Scientist: How does a small helical protein grip a surface where greasy side chains lie among arginines and glutamines? It has to cover the nonpolar parts while accommodating their charged and polar neighbours. That is the problem for a minibinder against this adenylate cyclase from Microbacterium.

The target sequence, possibly one domain of the enzyme, is: MTTDAGASEPAASEPAASEPQRTFEVERKYDADADTPLPDWSAVPGIIRVSAGEPRELDARYFDTVDAALARAGVALRRRTGGPDAGWHIKGPRQGDGRLELGWPLDVDDQMPEAVAAAVAQWTTAELQPLARIENSRVAFHLSNAQGVVAEFVDDHVRATDLRAGRQRSWREWEMELGPAAPTDDAGRDAFFTAVEQAVRASGGRPPSSGSKLARALGA

The starting binder is: MSLREEIKEVIREVGLSREELIQVFGFAYFIYMTRPEPEKRKELLEEIKSYMSEEARRLYERLEKLIEKYAEEKGGKPALAKEVFEEAREILSE

In silico complex, binder last:
């Protein structure tokens, strides 16, 4: 018997390919220079293990209308390959450190699945065109306690192309995203991120210069 | 009172910056367009409301009541929600 009788569980453990996976991502970003050492996470209270780094080569392609209908609505549409969450994503607007995201698995070809196109129609029926390409050499680390993964830290070396301006940018950044074993109350999350930021600053990391990789890719 | 005037009043009563208003309206739009069932929206909101500022939560609640009020008169929540958010976007544009 499952502990949660949600709509996605009648006969299968996975949602149908046309139905999106809905997640709420809670994360903070930091800027780093090419030679900035990684922070020492072993000093963060409650963390008993930091995994070995797992390299991932991510390739994200973003789409919007000529007049940026999705951006004006506060959402972003991408197809990303590589990594454990490869797929099509509609990333929602941020609220605090969090944002809603819809995800669909990749099809066998590069074409946008009908389910994704149907979801985008909520915001626009105008033609979608390439907007940006973001290639990212990522190394991922899991920070764990006795109950599981508290957070995932990623070290990103980004190479971005603004396809409309024909301009390339590259940078390094970090993200710390809360995992299933993260604190569930405000005070606990604040304490965790406070400790994270202390380790980040000690290593030479800085507050983020942009709210998203897409915005930074486009020169914002 | 018109929909536009009610949206302006809601905006005036919440002490949010223009950028914060744009974020809350966009977030609310995303919720309404991706979870049309009211009970499912409430469940999602309860799960994530601790990540929203008190002012953002108040704005969302005021918008929800406004949408529900007008939905009873027009017979369709998703279409009315889009109208509300498009009007809000116009009000907030420069």

Colleague: All the structures here, and every verdict on whether a change strengthens, weakens or maintains binding, are computed rather than measured. Each step begins from the baseline, meaning the best design so far.

Scientist: The first change is p.Thr34Gly, in the binder's second helix. What happens?

Colleague: It is expected to hurt, so Thr34 stays. Threonine rests against the target's Leu102 and Trp123 while its backbone hydrogen-bonds to target Arg22. Glycine keeps that bond but has no side chain to do the packing. The lost packing probably explains the result, perhaps along with glycine's tendency to loosen helices.

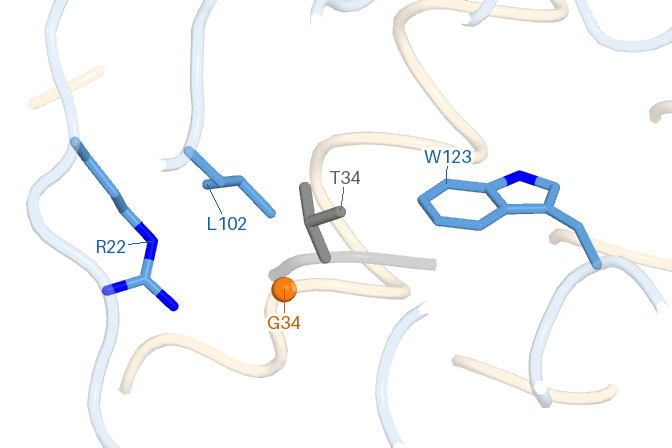
The p.Thr34Gly change, with the old side chain in gray, the new residue in orange, and target Arg22, Leu102 and Trp123 in blue. These views use one predicted model apiece and draw its polar contacts as dashes; a bond that most other predictions lack is treated as absent in the text.

Scientist: What about p.Lys40Glu with p.Leu44Ala, both in the third helix?

Colleague: Together they are expected to help, and both enter the baseline. Lys40 has no lasting contact with the target, whereas Glu40 forms a salt bridge with its Arg22. Shrinking Leu44 to alanine gives up most of that position's contact with target Leu100. Elsewhere, binder Tyr29 gains target Ala73 and binder Ile48 gains target Gln95, while binder Phe30 loses target Leu102. The new charge pair is an attractive explanation, but neither change is tested alone.

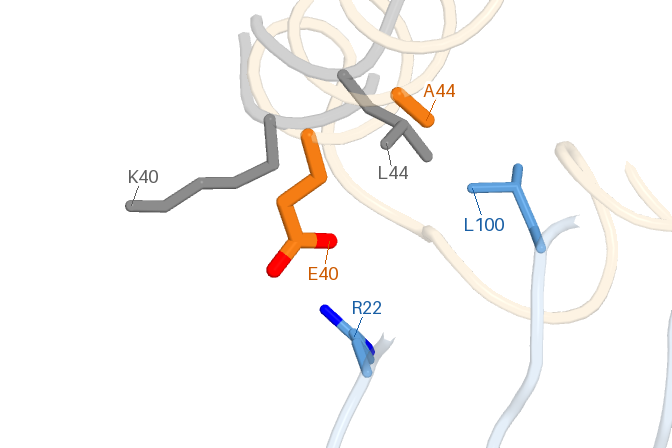
The p.Leu44Ala and p.Lys40Glu changes, with target Arg22 and Leu100.

Scientist: And p.Tyr29Lys in the second helix, with p.Arg89Trp in the fifth?

Colleague: That pair is expected to hurt badly, and neither is kept. Tyr29 lies against target Ala73 and Trp123, but lysine retains only Trp123. Position 89 just grazes target Arg72 with either side chain, and binder Phe85 loses its packing against target Arg72 and Ala73. Removing the ring at 29 may unsettle this patch, though the bulky tryptophan could also be responsible.

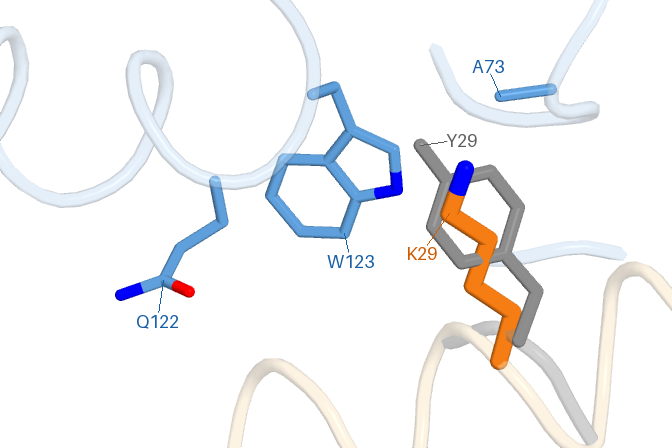
The p.Tyr29Lys change, with target Ala73, Gln122 and Trp123.

Scientist: What does p.Glu6Asp do in the first helix?

Colleague: It is expected to make little difference, so the baseline stands. Neither residue makes a persistent contact with the target, and the negative charge is conserved.

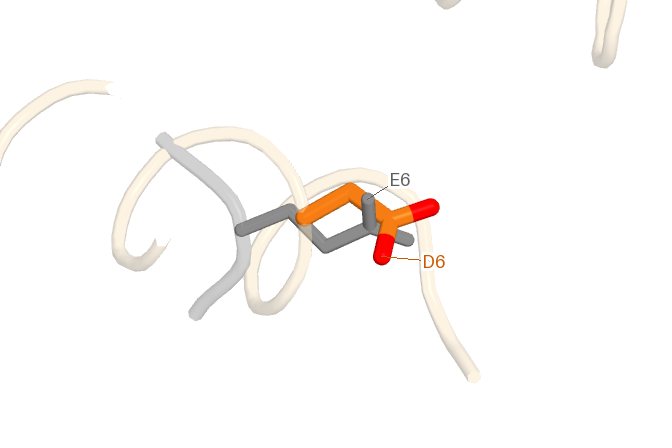
The p.Glu6Asp change, with no target residue near enough to draw.

Scientist: How does p.Tyr51Glu fare, in the third helix?

Colleague: This one is expected to hurt a great deal, and Tyr51 remains. The tyrosine nestles against the target's Phe24, Val26 and Arg189. With glutamate, the binder cannot be placed reliably, so there are no new contacts to interpret. An acid might look like a partner for that arginine, but it probably cannot replace a broad ring against the two nonpolar residues.

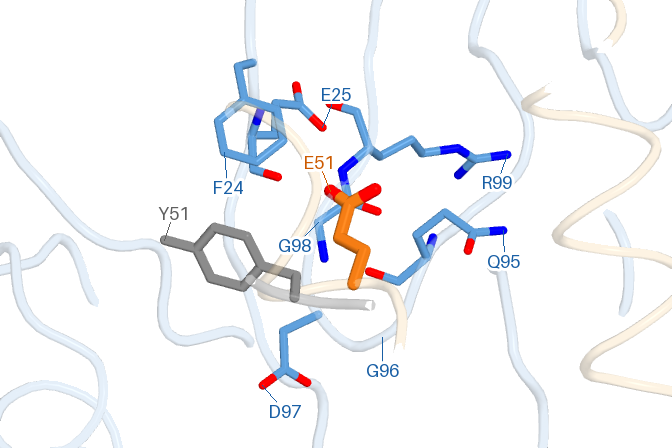
The p.Tyr51Glu variant laid onto the earlier design's pose, near target Phe24, Glu25 and Gln95 through Arg99.

Scientist: One turn earlier on that helix, what about p.Glu47Arg?

Colleague: It is expected to hurt severely and is dropped. Glu47 leans on target Phe24, while the arginine variant has no dependable binding arrangement. One possible cause is repulsion, since the new positive charge would be near target Arg22.

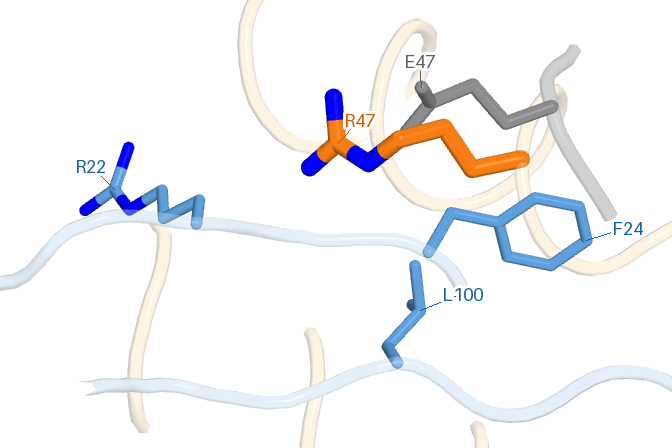
The p.Glu47Arg variant laid onto the earlier design's pose, with target Arg22, Phe24 and Leu100.

Scientist: The next step is p.Phe27Leu, in the second helix. What is the prediction?

Colleague: Leucine is expected to help, and it joins the baseline. Phe27 touches target Gln95 and Leu100, whereas Leu27 touches only Gln95. The contacts alone don't explain the gain, though a smaller nonpolar side chain may let its neighbours settle more comfortably.

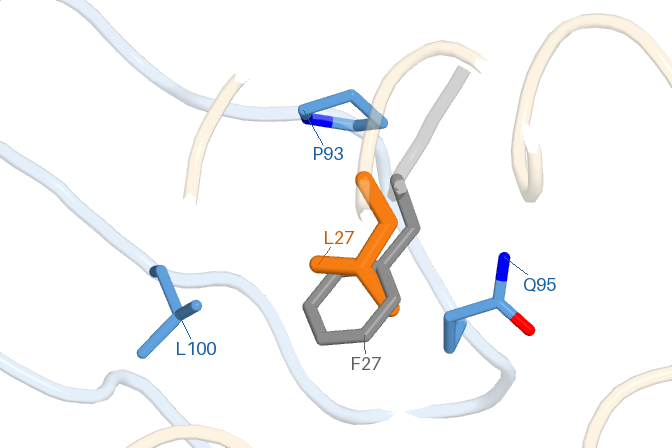
The p.Phe27Leu change, with target Pro93, Gln95 and Leu100.

Scientist: Suppose p.Phe30Met in that helix comes with p.Arg35Tyr in the following loop?

Colleague: The combination is expected to hurt greatly, so both are discarded. In the baseline, Phe30 sits among target Gly92, Pro93, Leu100, Leu102 and Trp123. Methionine keeps most of these, trading Pro93 for Ile90. Tyr35 still lies against target Arg22 and removes a close approach of two positive charges.

However, binder Ile31, Glu47 and Ile48 lose their respective contacts with target Leu100, Phe24 and Gln95. That suggests a disturbed fit across both helices. The rigid ring at 30 may help position them, but the two changes cannot be separated here.

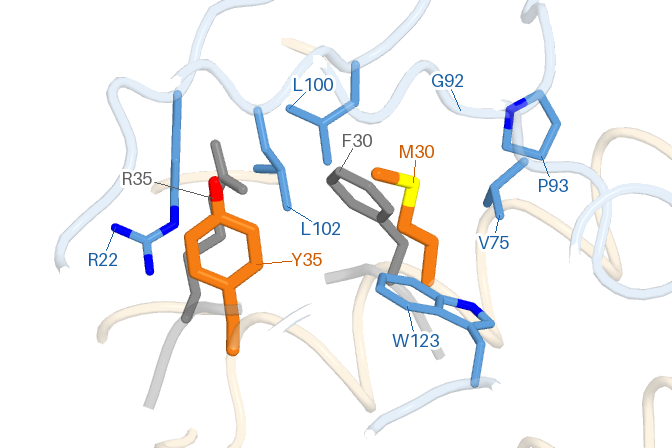
The p.Phe30Met and p.Arg35Tyr changes, with target residues including Arg22, Gly92, Pro93, Leu100, Leu102 and Trp123.

Scientist: Back at binder position 29, what comes of p.Tyr29His?

Colleague: Predicted binding stays about level, and the baseline keeps tyrosine. Histidine preserves the hydrogen bond to the backbone of target Gln122 and the packing against Trp123, though it no longer packs against Gln122. Target Ala73 meanwhile exchanges binder Phe85 for Arg89. Another polar aromatic ring appears able to do much the same job.

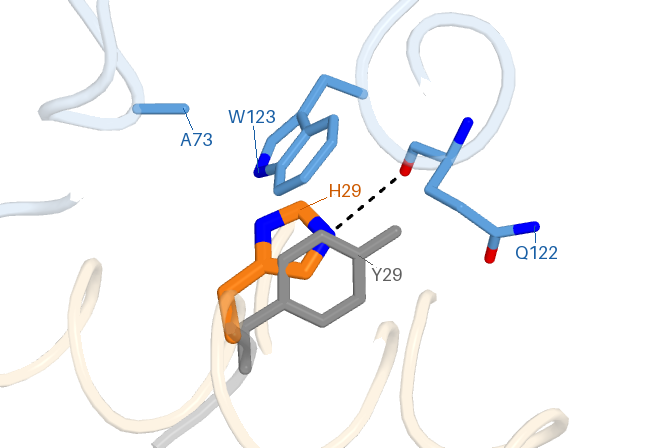
The p.Tyr29His change, with target Ala73, Gln122 and Trp123.

Scientist: What about p.Ile48Leu, in the third helix?

Colleague: It is expected to hurt sharply, so isoleucine stays. Ile48 reaches both Phe24 and Gln95 of the target, but leucine reaches only Phe24. As the two are isomers, shape is the likely issue: isoleucine branches nearer the backbone and may fill this space better.

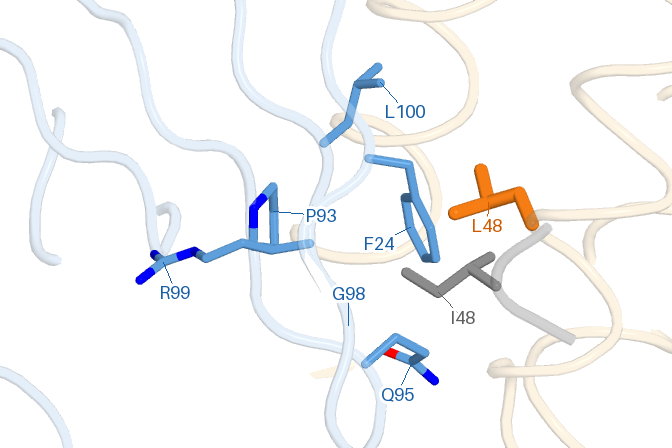
The p.Ile48Leu change, with target residues including Phe24, Gln95 and Leu100.

Scientist: And p.Ser50Thr in the third helix, alongside p.Phe85Tyr in the fifth?

Colleague: They are expected to be roughly neutral and are not carried forward. Threonine keeps serine's hydrogen bond to target Arg189. Tyr85 retains phenylalanine's contact with target Ala73, adds packing against target Arg72 and hydrogen-bonds to its backbone, as binder Arg89 now does too. Such bonds may gain little because they replace bonds to water.

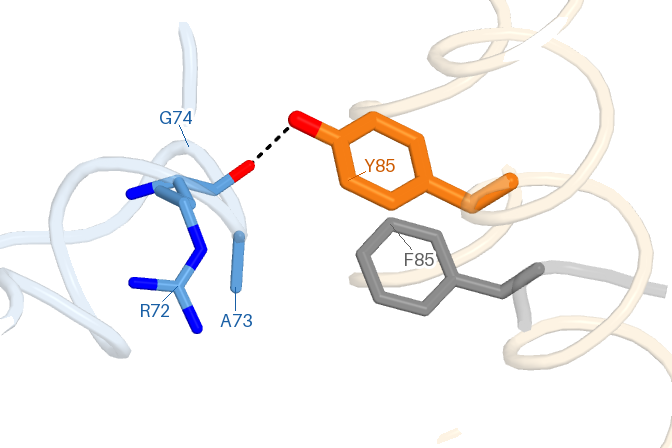
The p.Phe85Tyr change, with target Arg72, Ala73 and Gly74.

Scientist: How does p.Met33Ala turn out, in the second helix?

Colleague: This change is expected to help, and the baseline takes it on. Alanine still touches target Gln122, as methionine does, and binder Arg89 gains a hydrogen bond to the backbone of target Arg72. That bond also appears in the previous, neutral step, so it may not be the cause. Alanine favors helices and has no flexible chain to immobilize, which could make the same contact cheaper.

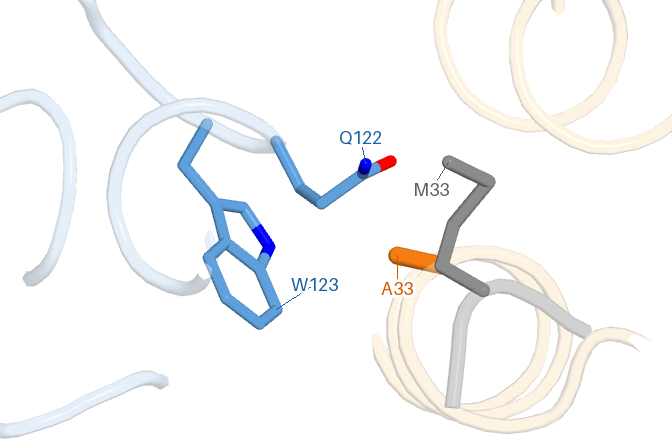
The p.Met33Ala change, with target Gln122 and Trp123.

Scientist: What if p.Ala33Leu is then combined with p.Glu47Phe?

Colleague: The pair is expected to hurt, leaving the baseline as it is. Leu33 adds target Trp123 to the existing Gln122 contact, and Phe47 extends from target Phe24 to Val26 and Leu100. But binder Ile48 and Tyr51 both lose Phe24, gaining target Gly98 and Asp97 respectively, and binder Ser50 loses its bond to target Arg189. The added bulk seems to displace useful neighbours, though either change could contribute.

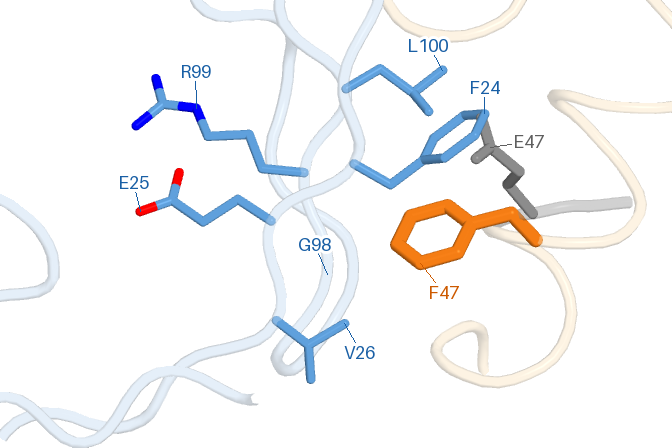
The p.Glu47Phe change, with target residues including Phe24, Val26, Gly98 and Leu100.

Scientist: And p.Glu47Ile on its own?

Colleague: No real shift in binding is expected, so Glu47 stays. Isoleucine rests on target Phe24 just as glutamate does. This suggests that the negative charge is dispensable, and that arginine's trouble here comes from its own charge or length.

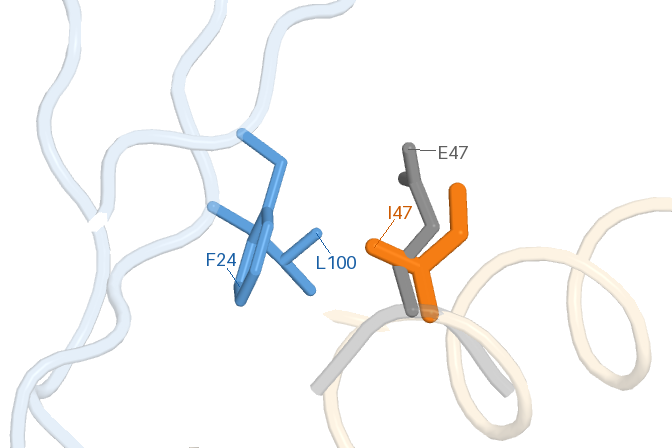
The p.Glu47Ile change, with target Phe24 and Leu100.

Scientist: Next door, what does p.Ile48Arg do?

Colleague: Arginine is expected to hurt heavily and is rejected. In this baseline, Ile48 fits among target Phe24, Gln95 and Leu100, while the variant yields no trustworthy docked structure. A long, charged side chain probably suits this largely nonpolar space poorly, especially as even leucine is a poor substitute.

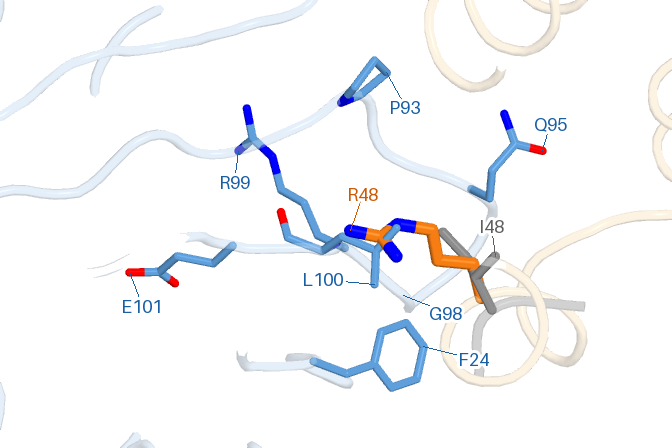
The p.Ile48Arg variant laid onto the earlier design's pose, with target residues including Phe24, Gln95 and Leu100.

Scientist: Which design comes out best overall?

Colleague: The one carrying p.Phe27Leu, p.Met33Ala, p.Lys40Glu and p.Leu44Ala. It is predicted to bind far better than the starting binder, and its interface is modelled with confidence.

Its sequence is: MSLREEIKEVIREVGLSREELIQVFGLAYFIYATRPEPEERKEALEEIKSYMSEEARRLYERLEKLIEKYAEEKGGKPALAKEVFEEAREILSE

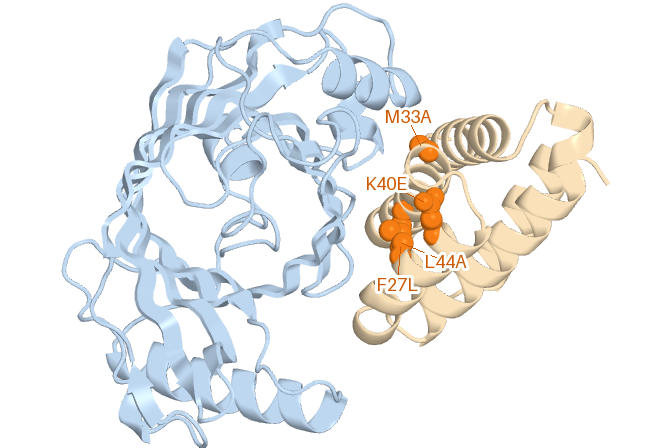
The whole final complex, with the target in pale blue, the binder in pale orange and the side chains that differ from the start as orange spheres.

Scientist: So what does this target want from a binder?

Colleague: The predictions favor closely fitted packing from two helices, edged with polar contacts. On the binder's second helix, that means a polar ring at 29, tyrosine or histidine, against target Gln122 and Trp123. Phe30 and Ile31 cover the area around target Leu100, and Thr34 supplies a side chain against target Leu102 and Trp123. Leucine at 27 and alanine at 33 are preferred to the larger originals.

On the third helix, they favor Ile48 and Tyr51 around target Phe24, with glutamate or isoleucine at 47. Serine or threonine at 50 can bond to target Arg189. Glu40, facing target Arg22, is favored in combination with Ala44. The binder's Phe85 and Arg89 meet the patch at target Arg72 and Ala73, where extra hydrogen bonding brings no clear benefit.

The predictions argue against glycine at binder position 34, arginine at 47 or 48, leucine at 48 and glutamate at 51. With less certainty, because those changes come in pairs, they also discourage removing the rings at 29 and 30 or adding bulk at 33 and 47. They favor side chains that preserve their neighbours' fit, even over ones that touch more of the target.